# Shaping a nanobody against a Paenibacillus ferredoxin-domain protein

The nanobody covered a surface of loops, strands and short helical segments, mostly near the C-terminus of a (2Fe-2S) ferredoxin domain-containing protein from Paenibacillus pinisoli. Every structure and binding outcome described here was computed, and none was measured.

Target sequence: MMDSLEKHVFICDGICCVKKGDAHEVIAAFREELKATGMAAKIKVSEVRCMSRCADAGSMVVYPEGVWYQGVSTDDVREIVQQHFIEDRPVQERVAYSLSEEGKFVRSPLFPSDETIV

Starting nanobody: QVQLVESGGGLVQAGASLRLSCAASGSLVNIENNIMGWYRQAPGKQRELVAAIFNGVDTTNYADSVKGRFTISRDRAKNMVYLQMNSLKPEDTAVYYCNFQYFSSYTLYSSWGQGTQVTVSS

Predicted complex (target, then binder):
Amino acid sequence: MMDSLEKHVFICDGICCVKKGDAHEVIAAFREELKATGMAAKIKVSEVRCMSRCADAGSMVVYPEGVWYQGVSTDDVREIVQQHFIEDRPVQERVAYSLSEEGKFVRSPLFPSDETIV
Amino acid sequence: QVQLVESGGGLVQAGASLRLSCAASGSLVNIENNIMGWYRQAPGKQRELVAAIFNGVDTTNYADSVKGRFTISRDRAKNMVYLQMNSLKPEDTAVYYCNFQYFSSYTLYSSWGQGTQVTVSS
């Protein structure tokens, strides 16, 4: 079954992402949208407790591309599934970190500099 | 491809204002989602972010050192980005570079302008 996957999505369900956002509802919305669009066999969703990105609460990481989203809410789900998962174009306004052509993680200039505590 | 041309730099006295302009052109300039921004580099220092603006919605961000003094704005029809620099200080002296960032697939690409010199004398 893993050999049919195109992407692996890790969605934070830790305390910060639950309290600041609706992490459990976001995860449920992604699973429903993947089923509705026929993508459930291609996109694996894993819930993770903490990815040490509490300043970017509502955190979600997409592999293999290395796109790290921040502030993801249920309102973003359809756009991310359609634009990123199906059309392979990240939703840039929500991207906190991504990989450059040199393979380095680059902080989005749309968000304050990352002086992460944890 | 995207080509960026900066203009509007110069020598001014502390407390003065300048407006920088950046014209974007080329085959990829009409990519729906992109970020344009201004970076600066003083001699012997690393290039640092000054201000950025998202093309899809006018979401902006500023370095703490320029908040309240600098304003980034854009003209989508002309593919122009501007940096209004008020209350200039000698510490603002640098080469200012325009930047255009976009995704091709899931890889982030950057294009840079040649830079325009801003010199603020005391």
């Amino acid at each position: 079954m893993m050999d049919s996957l195109e992407k692996h999505v890790f969605i934070c369900d830790g305390i910060c992402c639950v309290k600041k956002g609706d992490a459990h509802e976001v995860i449920a919305a992604f699973r429903e949208e993947l089923k509705a669009t026929g993508m459930a066999a291609k996109i694996k969703v894993s819930e993770v407790r903490c990815m040490s990105r509490c300043a970017d609460a509502g955190s979600m990481v997409v592999y293999p591309e290395g796109v790290w989203y921040q502030g993801v809410s249920t309102d973003d789900v359809r756009e991310i599934v359609q634009q990123h998962f199906i059309e392979d174009r990240p939703v840039q306004e929500r991207v906190a970190y991504s990989l450059s052509e040199e393979g380095k993680f680059v902080r989005s200039p749309l968000f304050p500099s990352d002086e992460t505590i944890v | 491809q995207v080509q960026l041309v900066e203009s509007g730099g110069g020598l001014v006295q502390a407390g003065a204002s300048l407006r920088l302009s950046c014209a974007a052109s080329g085959s990829l300039v009409n990519i729906e989602n992109n970020i344009m921004g201004w970076y600066r580099q003083a001699p012997g220092k690393q290039r640092e972010l000054v201000a950025a603006i998202f093309n899809g919605v006018d979401t902006t961000n500023y370095a703490d050192s320029v908040k309240g003094r600098f304003t980034i704005s854009r003209d989508r029809a002309k593919n122009m980005v501007y940096l209004q620099m008020n209350s200039l200080k000698p510490e603002d002296t640098a080469v200012y570079y325009c930047n255009f960032q976009y995704f091709s697939s899931y890889t982030l690409y950057s294009s840079w302008g040649q830079g325009t010199q801003v010199t603020v004398s005391s």

Numbering runs sequentially along each chain, without an antibody scheme, and residues belong to the nanobody unless marked as the target's. Each round was compared with the parent sequence, the best design up to that point.

## CDR2 and CDR3 along the target's C-terminal stretch

The first round, N61I in CDR2, was predicted to be severely damaging. Asn61 had hydrogen-bonded to the backbone of target Pro109 and Phe111 and packed against target Leu110 and Phe111. Isoleucine's side chain cannot form such bonds, which may explain why no reliable complex emerged.

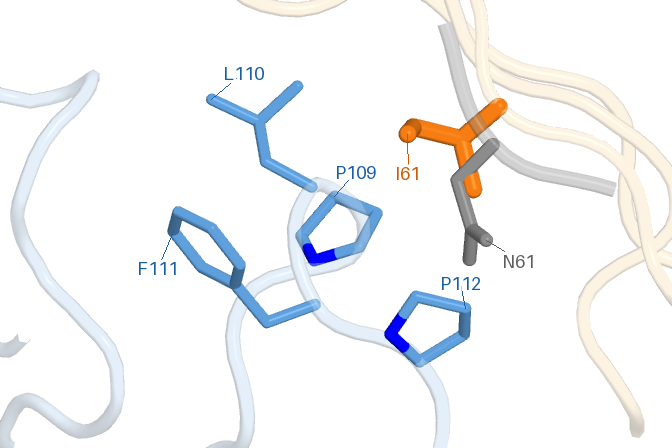
N61I is shown beside target Pro109, Leu110, Phe111 and Pro112, with the old side chain gray, the new one orange and the target's residues blue. Only one of the repeated predictions is pictured each time, with dashes for its possible hydrogen bonds; the text counts only contacts that most of the models share.

With M36L in CDR1 and Y109R in CDR3, predicted affinity increased, and the pair entered the parent sequence. Position 36 had no lasting target contact either way. Arg109 kept the tyrosine's packing against target Glu101 and added a salt bridge, while Asn33 gained hydrogen bonds to the backbone of target Pro90 and Gln92. Charge pairing plausibly helped, although neither substitution was tested alone.

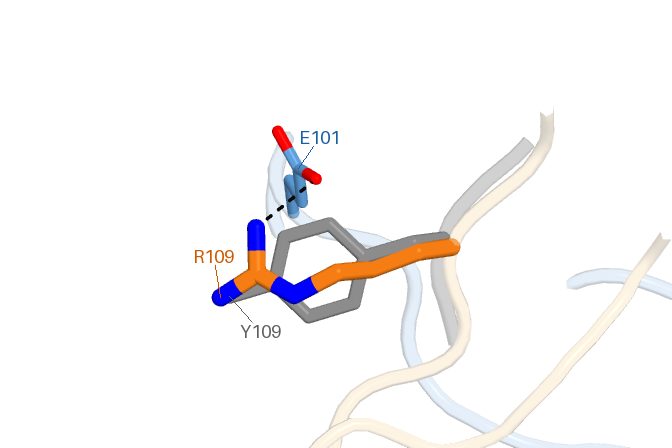
Y109R is shown with target Glu101.

The combination A52L, F103L and T107V came out far behind in the prediction. Ala52 had rested on target Pro109, Thr107 on target Glu101, and Phe103 across target Pro90, Gln92, Val95 and Ser98. The variant had no dependable pose, so crowding at 52 and loss of the broad aromatic ring at 103 remained only possible causes.

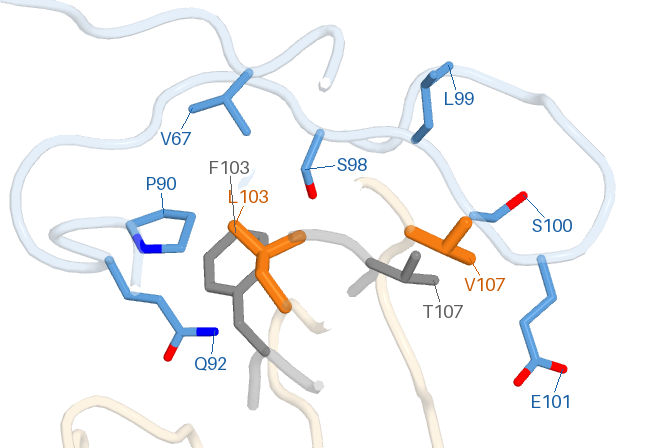
F103L and T107V are shown among target Val67, Pro90, Gln92 and Ser98 through Glu101.

## The CDR loops around target Asp88 to Phe111

T107R alone was predicted to be harmless, and the parent sequence stood. Arginine extended the packing from target Glu101 to target Leu99 and Ser100, but formed no salt bridge. Touching more surface brought no evident benefit.

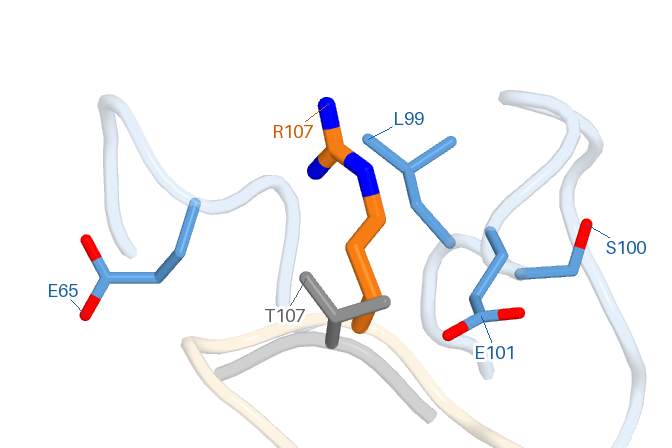
T107R is shown near target Glu65, Leu99, Ser100 and Glu101.

The next round, Y102H in CDR3, left predicted affinity about the same and was not kept. Both rings only grazed target Gln92, suggesting that little depended on this side chain.

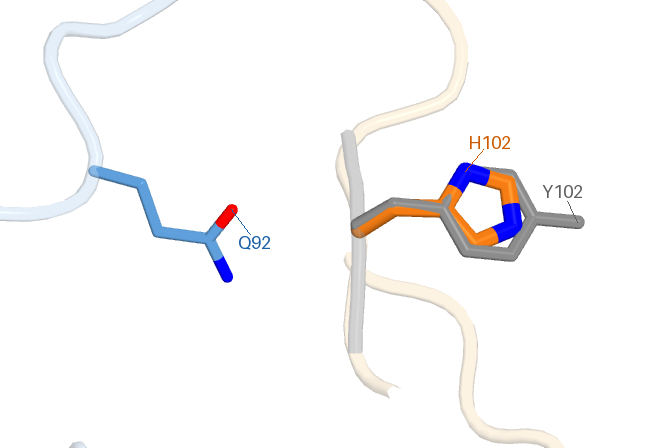
Y102H is shown beside target Gln92.

The CDR1 variant N33M was predicted to bind much more weakly. Asn33 had packed on target Gln92 and hydrogen-bonded to the backbone of target Pro90 and Gln92, whereas methionine held no stable contact. This site appeared to need a short polar group able to pair with backbone atoms.

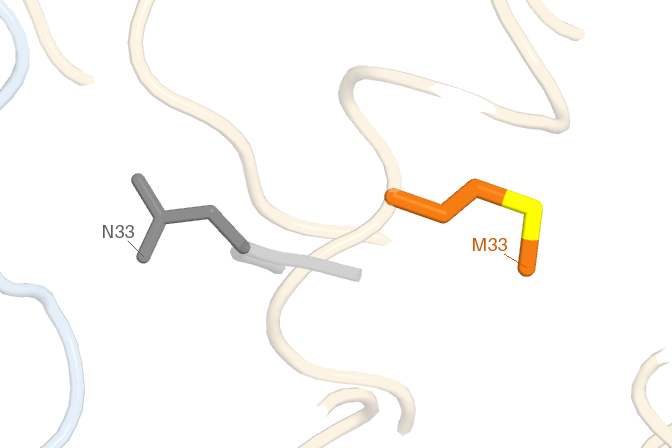
N33M is shown with the old binder laid onto the new pose, with no target residue close enough to draw.

S105G in CDR3 came out ahead in the prediction and was carried forward. The serine's hydrogen bond to target Asp88 disappeared, glycine merely brushed target Pro90, and Arg109 lost its packing on target Glu101. These losses did not explain the gain. Glycine may have allowed a more comfortable backbone conformation in the loop.

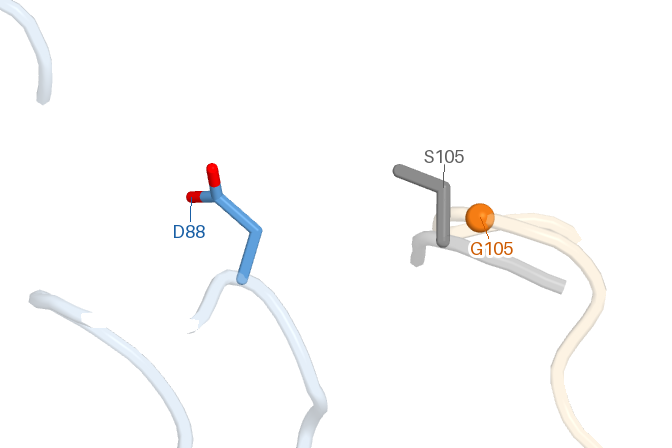
S105G is shown near target Asp88.

For N61L, predicted affinity decreased sharply, and no credible pose was found. Leucine, like isoleucine, could not reproduce the asparagine's hydrogen bonds to the backbone of target Pro109 and Phe111. Two differently branched hydrocarbons had now failed, pointing to the missing amide as the likely cause.

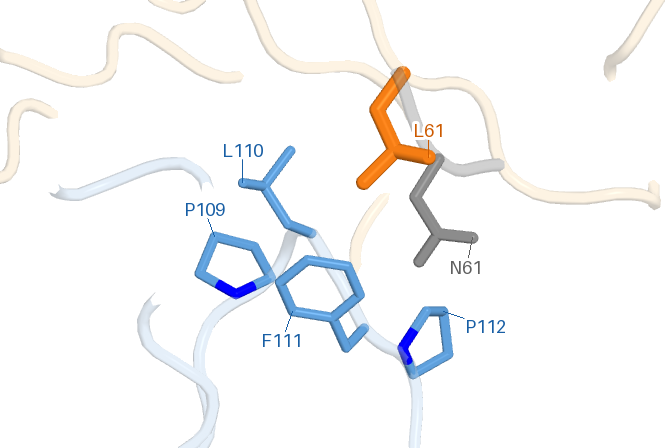
N61L is shown against target Pro109, Leu110, Phe111 and Pro112.

## CDR1, CDR3 and the rim of the interface

Together, N30S and I31D in CDR1 and S110E in CDR3 were predicted to be advantageous, and all three joined the parent sequence. None of these positions held a lasting target contact before or after, and Asn33 lost its packing on target Gln92. The contacts thus offered no explanation, and no single substitution could be credited.

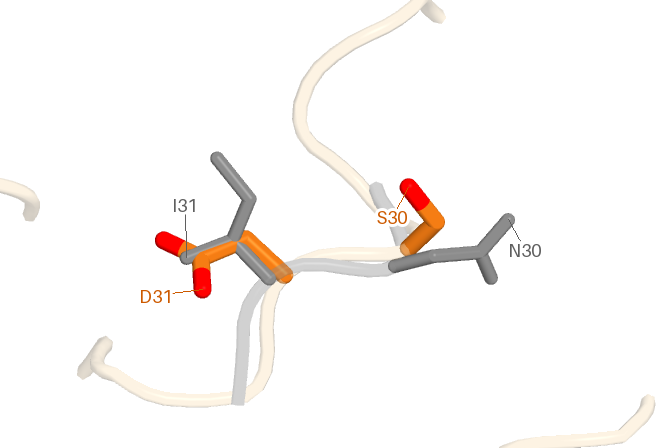
N30S and I31D are shown, with no target residue close enough to draw.

The CDR3 pair Q101E and Y106R was predicted to be harmful. By then Tyr106 hydrogen-bonded to target Lys7 and Asp88 and packed on target Glu65, Asp88 and Pro90. Arginine formed a salt bridge to target Asp88, but left target Pro90 and brought positive charge close to target Lys7. Position 101 kept its contacts and added a hydrogen bond to target Gln92. Elsewhere, Thr59 lost its packing on target Glu93, and Leu108 its backbone bond to target Leu99. Repulsion may have contributed, since a tyrosine hydroxyl can serve oppositely charged neighbours while arginine suits only one.

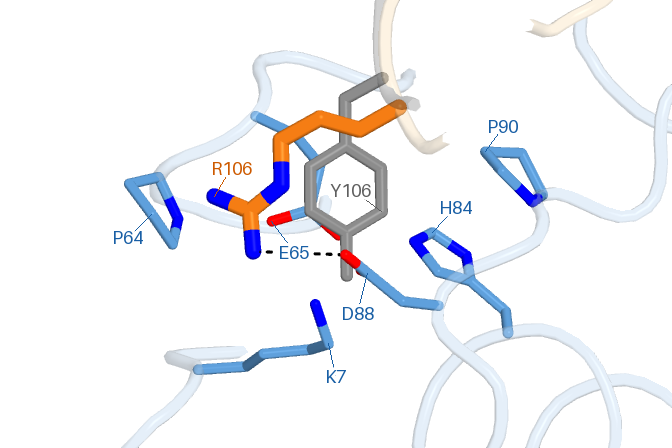
Y106R is shown among target Lys7, Glu65, His84, Asp88 and Pro90.

Y102W was predicted to be tolerated, without displacing the parent sequence. The larger ring still only skimmed target Gln92, and the loss of Gln101's backbone hydrogen bond to that residue carried no apparent cost.

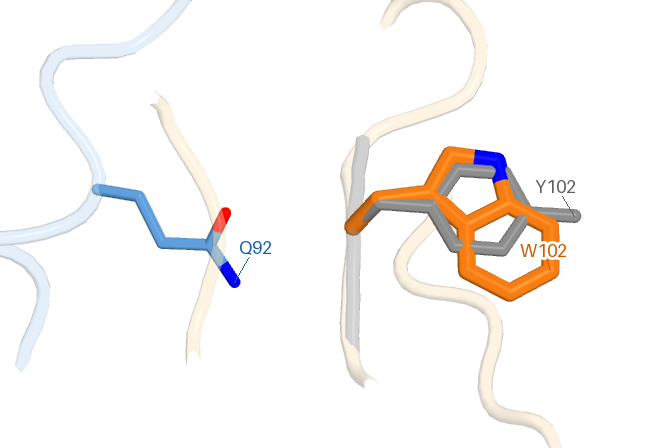
Y102W is shown beside target Gln92.

A round combining N33K, N34F and Y102S fell far behind in the prediction. Lys33 exchanged the two bonds to the target backbone for a salt bridge with target Glu93, while Thr59 lost its hydrogen bond and packing with that glutamate. Positions 34 and 102 stayed at the fringe of target Gln92. Given the earlier methionine result, losing Asn33 was the likeliest cause, though it was not isolated here.

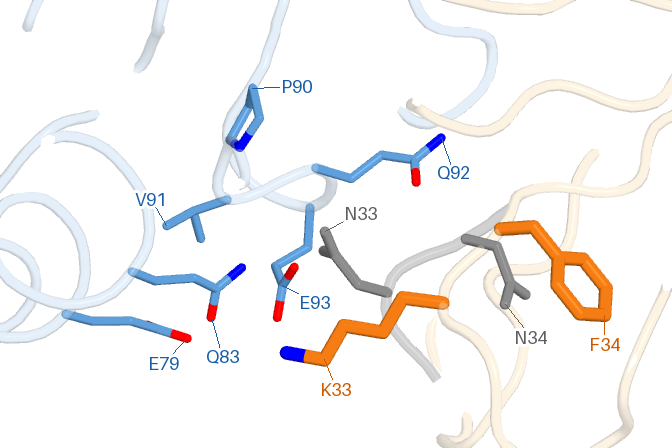
N33K and N34F are shown near target Glu79, Gln83 and Pro90 through Glu93.

S104R in CDR3 made no real difference to predicted affinity and was set aside. Neither side chain engaged the target steadily. Asn61 lost its hydrogen bond to target Phe111 but kept the one to target Pro109, which may have been enough.

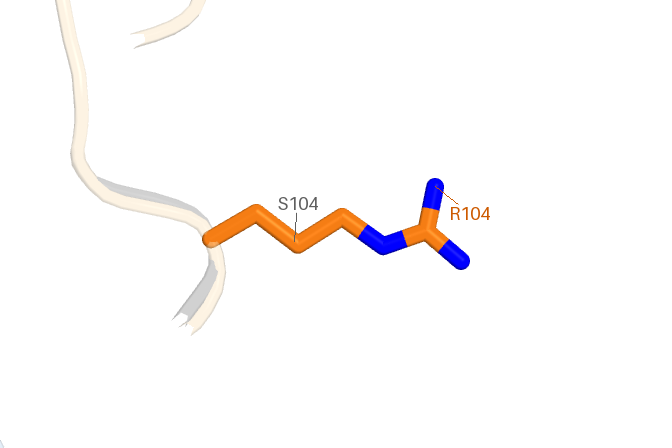
S104R is shown, with no target residue within drawing range.

In CDR2, D58S came out level in the prediction and was not adopted. Position 58 made no persistent contact in either form, so its charge seemed to matter little.

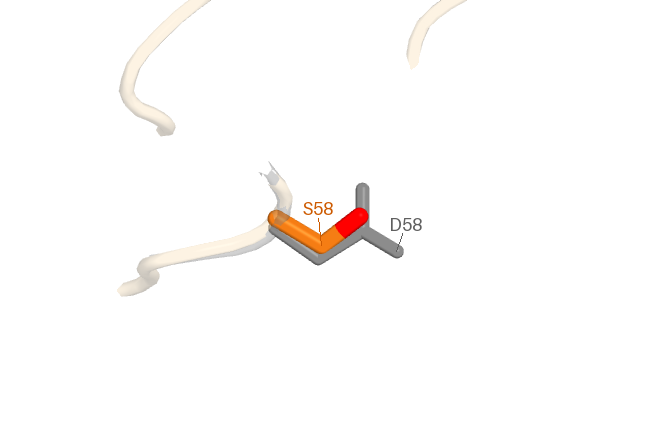
D58S is shown, with no target residue near enough to include.

Combining Y102W with T107R was predicted to be neutral, as each had been separately, and the parent sequence stayed. Trp102 remained marginal to target Gln92, and Arg107 added target Leu99 to the threonine's contacts with target Ser100 and Glu101.

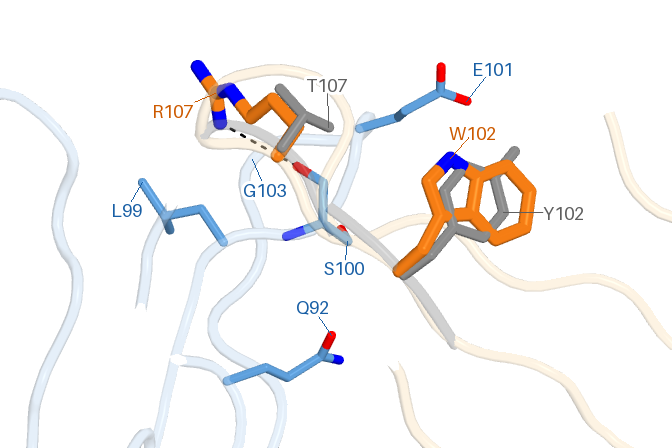
T107R and Y102W are shown with target Gln92, Leu99, Ser100 and Glu101.

## Packing around target Pro90, Gln92 and Pro109

With I35V, I53L and F54S, the nanobody was predicted to bind more weakly. Val35 preserved the contacts with target Gln92, Pro109 and Leu110, and position 53 still hardly reached target Leu110. Ser54 touched only target Leu110, whereas the phenylalanine had also covered target Gln92 and Glu93. The missing ring was a plausible cause, apparently not offset by new packing of Thr59 on target Leu110.

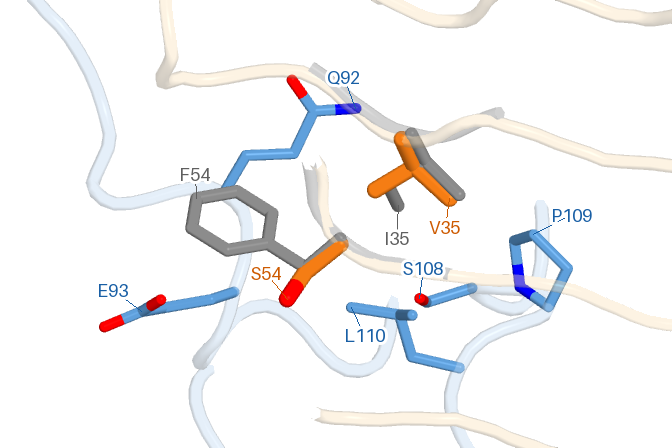
I35V and F54S are shown against target Gln92, Glu93, Ser108, Pro109 and Leu110.

A52H with Y106F was predicted to be highly damaging, and the complex could not be modelled with confidence. Histidine added bulk where alanine had met target Pro109, and phenylalanine lacked the hydroxyl that had bonded to target Lys7 and Asp88. Both larger residues tried at 52 accompanied the loss of a reliable pose, suggesting tight space, but neither was tested alone.

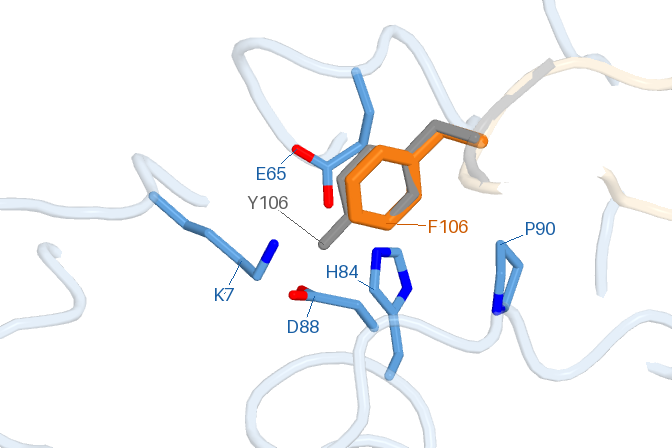
Y106F is shown among target Lys7, Glu65, His84, Asp88 and Pro90.

Predicted affinity decreased steeply with N33K, Q101I and L108I. Lys33 gave up the bonds to the target backbone, this time pairing with target Glu79, and Thr59 lost its packing on target Glu93. Ile101 kept its backbone bond to target Gln92 and its packing on target Pro109. Ile108 retained its contacts with target Leu99 and Val106 and added target Ser100, while Phe103 reached target Val67. Replacing Asn33 again seemed the most likely source of the damage.

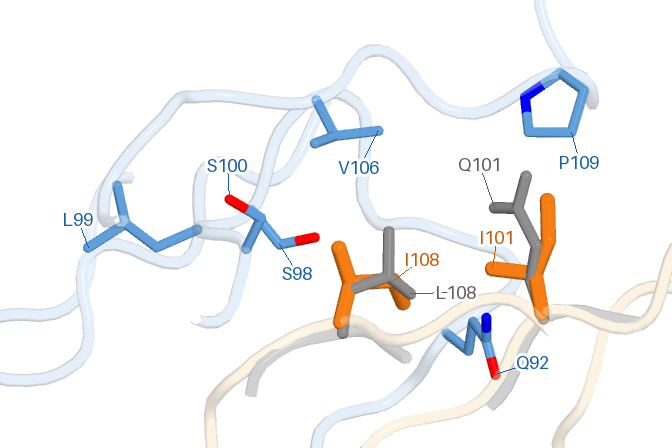
L108I and Q101I are shown near target Gln92, Ser98, Leu99, Ser100, Val106 and Pro109.

## The resulting interface

The best design carried N30S, I31D, M36L, S105G, Y109R and S110E. It came out far ahead of the starting nanobody in the prediction, with a confidently modelled interface.

Final nanobody: QVQLVESGGGLVQAGASLRLSCAASGSLVSDENNILGWYRQAPGKQRELVAAIFNGVDTTNYADSVKGRFTISRDRAKNMVYLQMNSLKPEDTAVYYCNFQYFSGYTLRESWGQGTQVTVSS

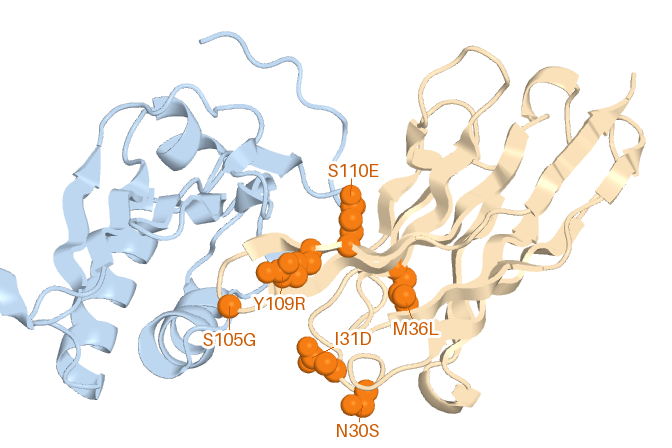
The final complex is shown with the target pale blue, the binder pale orange and the side chains that differ from the start as orange spheres.

The predictions favored short amides facing the target's exposed backbone: Asn33 at target Pro90 and Gln92, and Asn61 at target Pro109 and Phe111. Between these anchors, Ile35, Leu49, a small Ala52 and aromatic Phe54 covered the surface around target Pro109 and Leu110, with Thr59 bonding to target Glu93. The support for these packing residues was less direct, since none was changed alone.

In CDR3, the favored arrangement had a broad ring at 103, glycine at 105, tyrosine at 106 between target Lys7 and Asp88, the backbone of 108 paired with target Leu99, and arginine at 109 against target Glu101. Positions 58, 102, 104 and 107 accepted changes without predicted gain. The predictions argued most clearly against hydrophobic replacements for either anchoring asparagine, and more tentatively against bulk at 52, removing the rings at 54 and 103, or trading the hydrogen bonds of Asn33 or Tyr106 for a salt bridge.